# Designing a nanobody against a putative sensory transduction regulator

The target was a putative sensory transduction regulator from Actinomycetes.

Target sequence: MSAEAAARAAVERCLAEAGVDFESPSPGSYLVRLPGRRKLATWTWLVVGAHSVKVEAFFCRRPDENHAAFYRWLLEKNARMYGVRFALDPIGDVYLTGHIAHAAVGDDEVDRVLGAVLEYSDDYFNPALELGFGTAIRKEWAWRTSRGESTRNLEAFRHLAEPAE

Starting nanobody, numbered sequentially rather than by an antibody scheme: EVQLVESGGGLVQAGGSLRLSCAASGFTISSANLYWYRQAPGKEREWVAAITKNGFTIYADSVKGRFTISRDNSKNTVYLQMNSLKPEDTAVYYCNVERQSRAGYIENYWGQGTQVTVSS

Backbone model:
Amino acid sequence: MSAEAAARAAVERCLAEAGVDFESPSPGSYLVRLPGRRKLATWTWLVVGAHSVKVEAFFCRRPDENHAAFYRWLLEKNARMYGVRFALDPIGDVYLTGHIAHAAVGDDEVDRVLGAVLEYSDDYFNPALELGFGTAIRKEWAWRTSRGESTRNLEAFRHLAEPAE
Amino acid sequence: EVQLVESGGGLVQAGGSLRLSCAASGFTISSANLYWYRQAPGKEREWVAAITKNGFTIYADSVKGRFTISRDNSKNTVYLQMNSLKPEDTAVYYCNVERQSRAGYIENYWGQGTQVTVSS
């Protein structure tokens, strides 16, 4: 059995044991649904390569503003994160990315890394938005309030809607 | 205003089929992930199927091989084809969209649901 074939088998076993919903659209590629509290789902790719399993999940689009503080914050979080880290794609969108060495796939590592992806994707999202999208969020809240429209999807940002003192 | 309207529910005998539709207005479904959920009496709402904006589909184990989610971007409509229906599939079925708004925050919109009843 090749190292890649062994890694594929190990990933599939780990996903089944973790009880996560997943599909394999092609050999060695796995799309995993990670249900969260703030996001209904974090879509995570696991791709078995020649030397490692690549982990990749979209986090948020390129920030509108506050770029220096936003990127500093991401880097500070990266220093304390397990298994994955924030990275930018060519257009500035933010991803969680990482690699699992084939030697590590056979233990609890796949489950541990998926847990980390879910935690970071779900728990860090709103703080990141406050840094990178705060102005747009304040404007949207004010606009919806002025028109009598629902602010239900903005409830996590109620503190931004309050008048500044 | 974003609206999702489910239709196509009804009463069907076990082993039968139904096709649910979810017509969306106020946004373009091609830019969003779309979901079907269901809620049986006395139970929590549970996820059934999803189609990502890139067209990948994924299903809960309980419906794999029997249900198919699809979409028609030109009609701004998502579908759930339900085959080999069982009494356990009896529930109100909800369409949901989860997307990142232009302002960056997560938007969730739910339809009002359509009843599916599978008789034995």

All structures and changes in binding described here were predicted by computation, not measured.

## 1. Tyr105→Leu

Tyr105, in the binder's CDR3 loop, lay against target Glu140, Asn153, Leu154 and Phe157. With Tyr105→Leu applied, predicted binding was reduced, and the starting design remained the template for further substitutions.

Leucine kept target Leu154 and Phe157 and reached Leu129, but lost Glu140 and Asn153, while binder Glu98 also lost contacts. Tyrosine probably spanned this partly nonpolar, partly polar patch better.

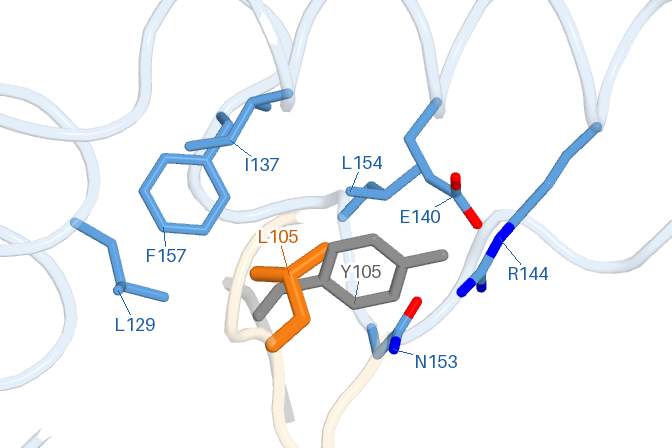
Tyr105→Leu, with the old side chain gray, the new one orange, and target residues including Glu140, Leu154 and Phe157 blue. Here and below, any dashes link polar atoms that lie close in one sampled model; the text follows the consensus of the predictions, so the two can differ.

## 2. Thr52→Leu

Thr52 in CDR2 touched target Trp43. When the binder took on Thr52→Leu, its modelled engagement was enhanced, and this design became the template.

Leucine also rested on Trp43, and its larger, nonpolar side chain may have covered the indole ring better. Elsewhere, binder Tyr109 gained a hydrogen bond to target Arg144.

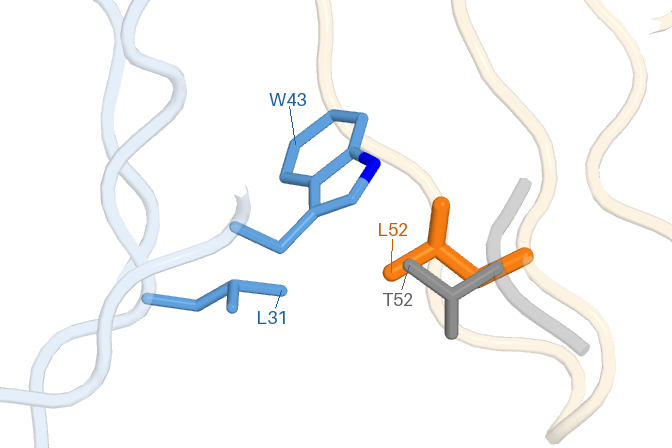
Thr52→Leu beside target Leu31 and Trp43.

## 3. Tyr105→Arg and Tyr109→Glu

In CDR3, Tyr105 contacted target Glu140, Asn153, Leu154 and Phe157, while Tyr109 hydrogen-bonded to target Arg144. Computed binding strength for the double variant was lower than for the template, which was kept.

Arg105 formed a salt bridge with target Glu140 but sat near the positive Arg144, and Glu109 bonded to target Asn153. Binder Glu98 and Asn108 each lost a hydrogen bond. Repulsion may have offset the new bridge, although the two substitutions' effects could not be separated.

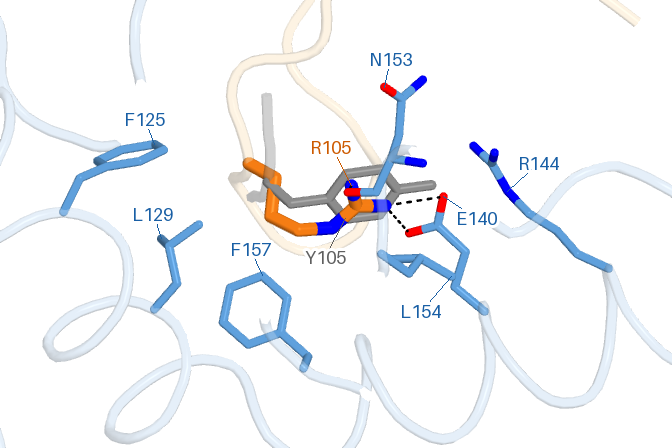
Tyr105→Arg among target Glu140, Arg144, Asn153 and their neighbours.

## 4. Arg102→Thr

Arg102 in CDR3 hydrogen-bonded through its backbone to target Arg61. Set against the template, the Arg102→Thr variant was predicted to be a roughly equivalent binder, and it was not carried forward.

Threonine made the same backbone bond, suggesting that the side chain mattered little.

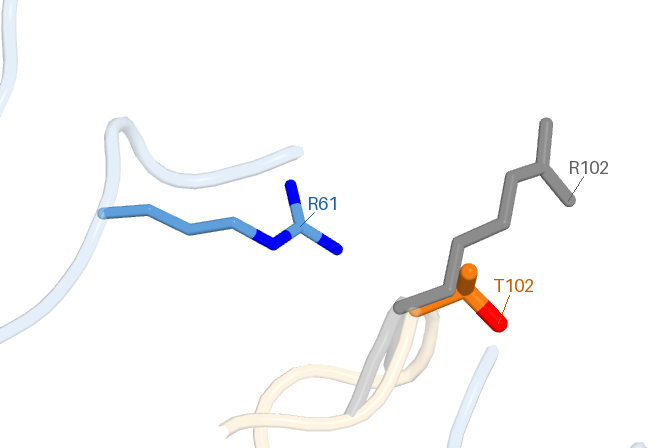
Arg102→Thr next to target Arg61.

## 5. Ile58→Asp and Gly104→Pro

Ile58 in CDR2 rested on target Phe22, Glu23 and Trp43, and Gly104 in CDR3 grazed target Arg61, Phe125, Leu129 and Phe133. With both substitutions made, binding was expected to be far poorer, so the template stood.

The variant could not be placed reliably on the target. Aspartate may have been repelled by target Glu23, or proline may have distorted CDR3, but neither cause was isolated.

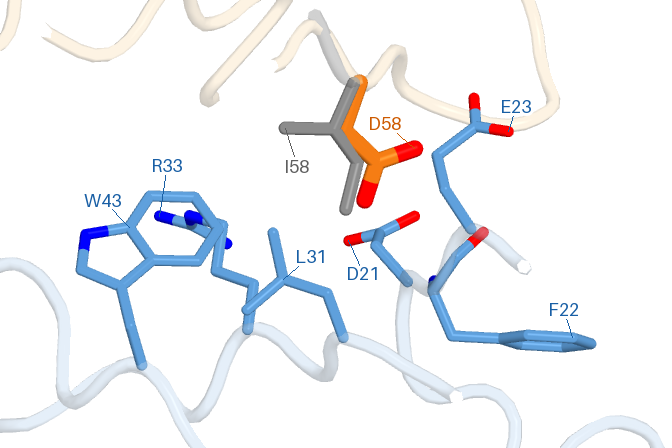
Ile58→Asp laid onto the template's pose, near target Asp21, Phe22, Glu23 and Trp43.

## 6. Gln100→Tyr

Gln100 in CDR3 only brushed target Phe58, Cys60 and Arg61. With Gln100→Tyr applied, predicted binding was enhanced, making this the new template.

Tyrosine settled against target Phe58 and Phe125, so the gain plausibly came from aromatic packing where glutamine had offered little. Binder Ile106 also reached target Lys39, while binder Tyr109 lost its bond to Arg144.

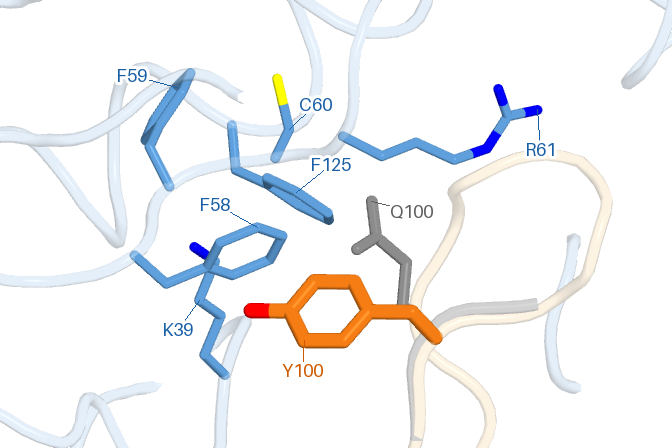
Gln100→Tyr with target residues including Phe58, Arg61 and Phe125.

## 7. Ile106→Ser

Ile106 in CDR3 lay against target Lys39 and Phe125. When the binder took on Ile106→Ser, its modelled engagement was severely impaired, and isoleucine was retained.

Serine still touched Phe125 but not Lys39. Binder Glu98 lost its packing against target Lys39 and Leu40 and its bond to the Ala41 backbone. Isoleucine's nonpolar bulk probably both covered Phe125 and supported the surrounding loop.

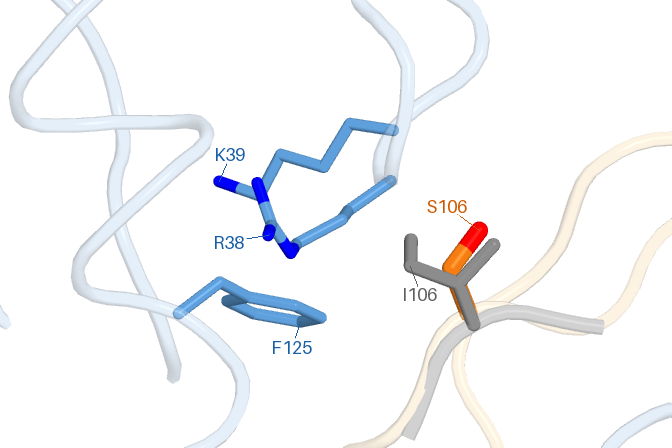
Ile106→Ser near target Arg38, Lys39 and Phe125.

## 8. Tyr35→Glu and Phe56→Ile

Tyr35 in CDR1 touched and hydrogen-bonded to target Trp43, and Phe56 in CDR2 contacted target Pro25 and Trp45. Computed binding strength for the double variant was higher than for the template, and both substitutions were carried forward.

Glu35 exchanged the Trp43 contacts for a salt bridge with target Arg33. Ile56 kept both of phenylalanine's partners and added target Leu31. The charge pairing, a closer nonpolar fit or both could have been responsible.

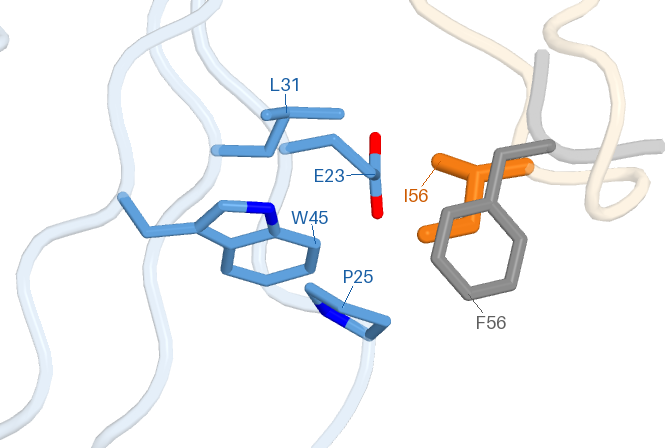
Phe56→Ile beside target Glu23, Pro25, Leu31 and Trp45.

## 9. Ile58→Lys and Glu107→Gln

Binder Ile58 touched target Asp21, Phe22, Glu23 and Trp43, while Glu107 in CDR3 formed a salt bridge with target Arg144 and contacted Asn153. Set against the template, this variant was predicted to be a much weaker binder and was dropped.

The binder shifted on the target. Lys58 paired with target Asp21 but left Phe22, Gln107 lost the Arg144 bridge, and binder Glu98 lost its bond to the target's Leu40 backbone. Several new salt bridges apparently failed to compensate, though each substitution's share remained unknown.

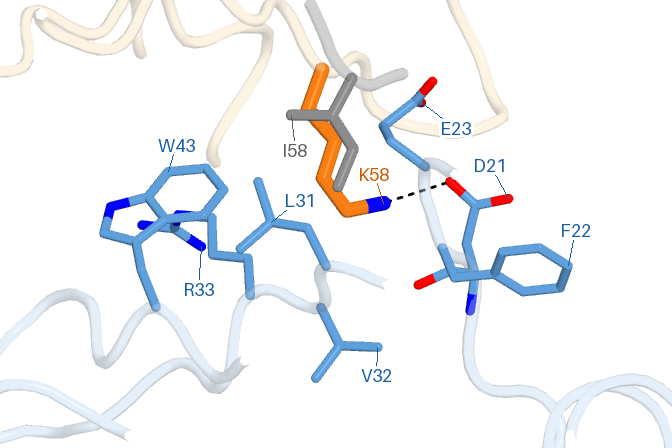
Ile58→Lys with target residues including Asp21, Phe22, Glu23 and Trp43.

## 10. Ala103→Trp

Ala103 in CDR3 sat against Ala136 in a target helix. With Ala103→Trp made, binding was expected to be poorer, and the template was unchanged.

Tryptophan added target Lys139, Glu140 and Trp143 to that contact, yet binder Glu98 lost its hold on target Lys39 and Leu40. The large ring may have gained surface at the cost of displacing the loop.

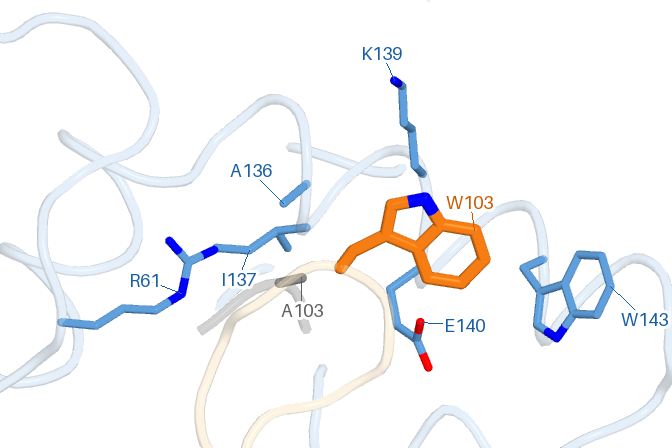
Ala103→Trp near target Ala136, Lys139, Glu140 and Trp143.

## 11. Thr57→Val and Glu98→Arg

Thr57 in CDR2 scarcely reached target Glu23. Glu98 in CDR3 lay against target Lys39 and Leu40 and hydrogen-bonded to the backbone of Leu40 and Ala41. With both substitutions applied, predicted binding was greatly reduced, and neither was kept.

Val57 remained peripheral, whereas Arg98 made only glancing contacts. Arginine was the likelier cause, since its side chain cannot accept hydrogen bonds from backbone amides as a carboxylate can.

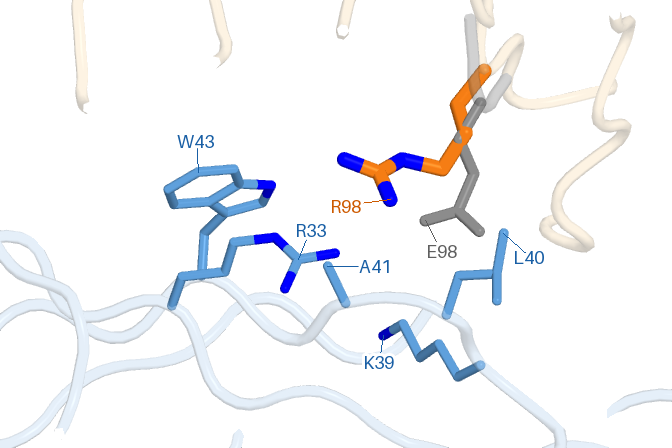
Glu98→Arg beside target Lys39, Leu40, Ala41 and their neighbours.

## 12. Leu52→Trp and Glu98→Phe

Binder Leu52 contacted target Leu31 and Trp43, and binder Glu98 held the target's Lys39 to Ala41 segment. When the binder took on both substitutions, its modelled engagement was severely impaired, so the template stayed.

No dependable binding arrangement emerged, leaving the new contacts unknown. Phenylalanine could not have supplied glutamate's hydrogen bonds, and tryptophan may have been too large; either could have contributed.

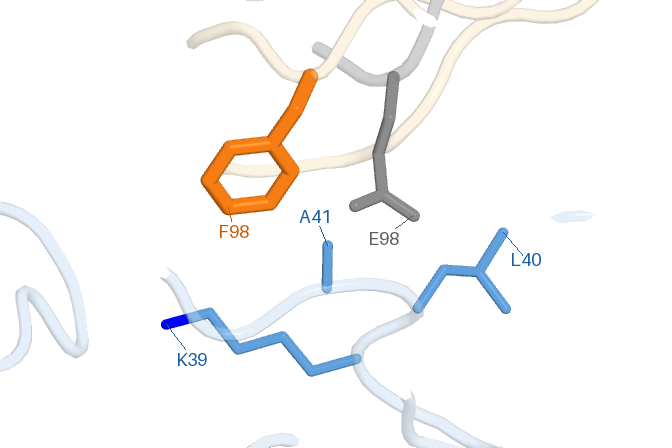
Glu98→Phe with target Lys39, Leu40 and Ala41.

## 13. Asn33→Asp

Asn33 in CDR1 had only marginal contact with target Trp43. Computed binding strength for the Asn33→Asp variant was about level with the template, which was retained.

Aspartate was just as marginal, which probably explained why the added charge mattered little.

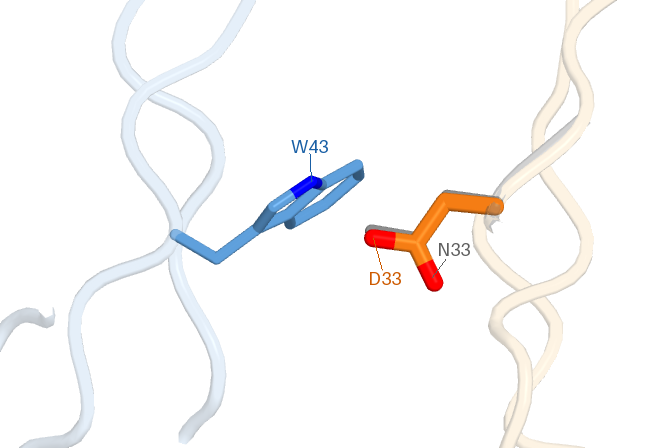
Asn33→Asp near target Trp43.

## 14. Thr57→Val and Tyr109→Ser

Binder Thr57 and Tyr109 skimmed target Glu23 and Asn153, respectively. Set against the template, the double variant was predicted to be an approximately equivalent binder, and it was not adopted.

Val57 still grazed Glu23, Ser109 found no consistent partner, and binder Ala103 gained target Ile137. Both positions seemed peripheral, strengthening the inference that Glu98→Arg caused the predicted loss in design 11.

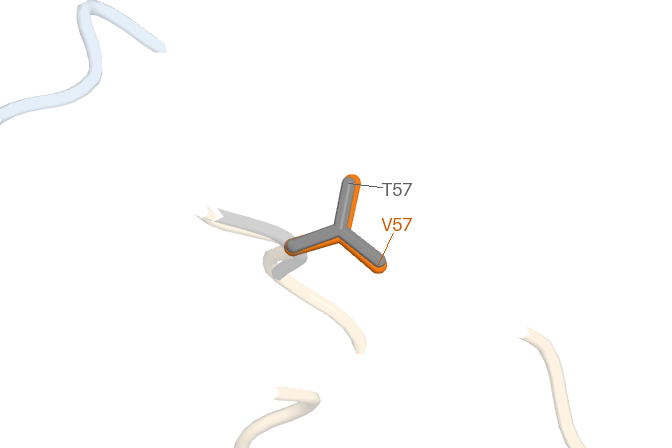
Thr57→Val, with no target residue close enough to be drawn.

## 15. Gly104→Gln

Binder Gly104 lightly touched target Arg61, Phe125, Leu129 and Phe133. With Gly104→Gln made, binding was expected to be comparable, and the template kept glycine.

Glutamine hydrogen-bonded to target Arg61 and lay against it, Leu129 and Phe133. Binder Ala103 reached target Ile137, and binder Tyr105 bonded to target Glu140. These added contacts did not explain the unchanged prediction.

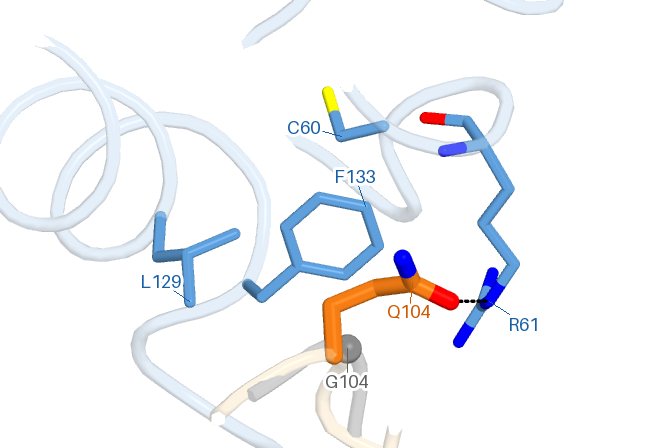
Gly104→Gln among target Cys60, Arg61, Leu129 and Phe133.

## 16. Ala50→Tyr

Ala50 in CDR2 rested on target Trp43. With Ala50→Tyr applied, predicted binding was sharply reduced, and alanine stayed.

Tyrosine also contacted Trp43, and some framework contacts appeared. However, binder Glu35 lost its bridge to target Arg33, and binder Leu52 and Ile56 lost target Trp43 and Leu31, respectively. The ring probably crowded an already well-filled patch.

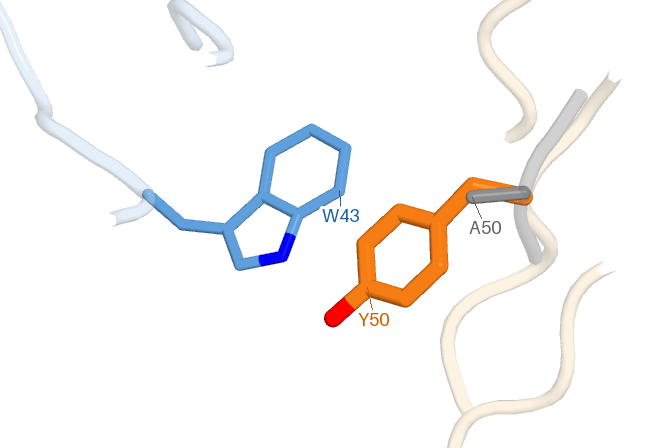
Ala50→Tyr beside target Trp43.

## 17. Ile58→Val

Binder Ile58 lay across target Asp21, Phe22, Glu23 and Trp43. When the binder took on Ile58→Val, its modelled engagement was essentially preserved, and the template was left as it was.

Valine kept the same partners, suggesting that a slightly smaller, branched nonpolar side chain was sufficient.

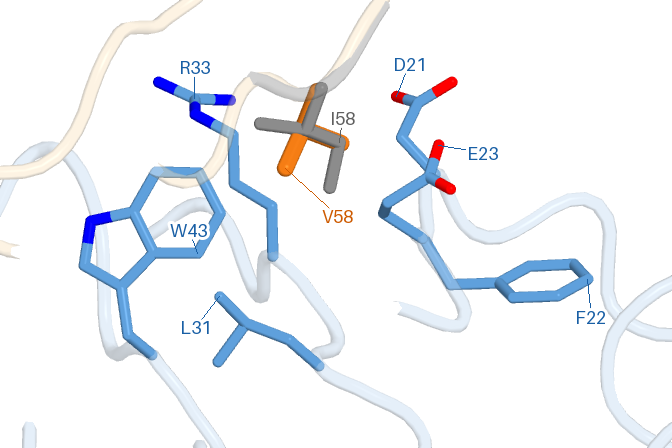
Ile58→Val with target residues including Asp21, Phe22, Glu23 and Trp43.

## The best design and what the target wanted

Design 8 was the best overall, with far better predicted binding than the start and a confidently modelled interface. It carried Tyr35→Glu, Thr52→Leu, Phe56→Ile and Gln100→Tyr.

Final sequence: EVQLVESGGGLVQAGGSLRLSCAASGFTISSANLEWYRQAPGKEREWVAAILKNGITIYADSVKGRFTISRDNSKNTVYLQMNSLKPEDTAVYYCNVERYSRAGYIENYWGQGTQVTVSS

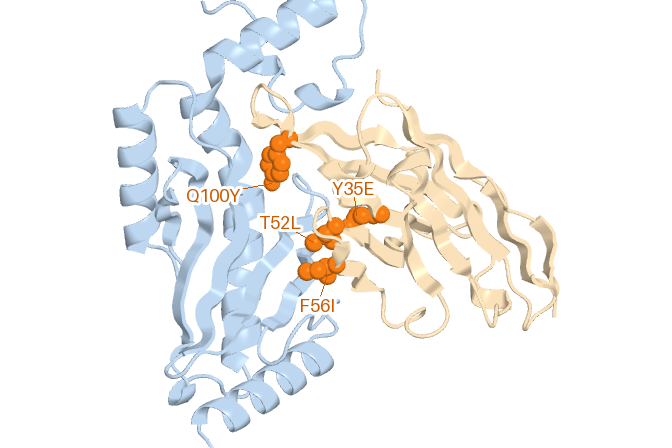
The whole final complex, with the target pale blue, the binder pale orange and the side chains that differ from the start as orange spheres.

Around target Leu31, Trp43 and Trp45, the predictions favored a nonpolar CDR2 surface: a small residue at binder position 50, leucine at 52, and isoleucine or valine at 58. Ile56 and Glu35, the latter facing target Arg33, were favored as a pair.

In CDR3, they favored glutamate at 98 to bond with the target backbone at Leu40 and Ala41, an aromatic ring at 100 against target Phe58 and Phe125, tyrosine at 105, and nonpolar bulk at 106. Glu107 paired with target Arg144, although its contribution was never isolated. Binder positions 33, 57, 102 and 109 tolerated change, and 104 accepted glutamine, all without predicted gain.

The predictions disfavored large rings at binder positions 50 and 103 and, less certainly because the substitutions came in pairs, charge at 58, proline at 104 and replacement of Glu98. Several designs with weaker predicted binding disturbed Glu98 from elsewhere in the binder, so the advantage seemed to lie with side chains that filled available space while leaving its hold on the target intact.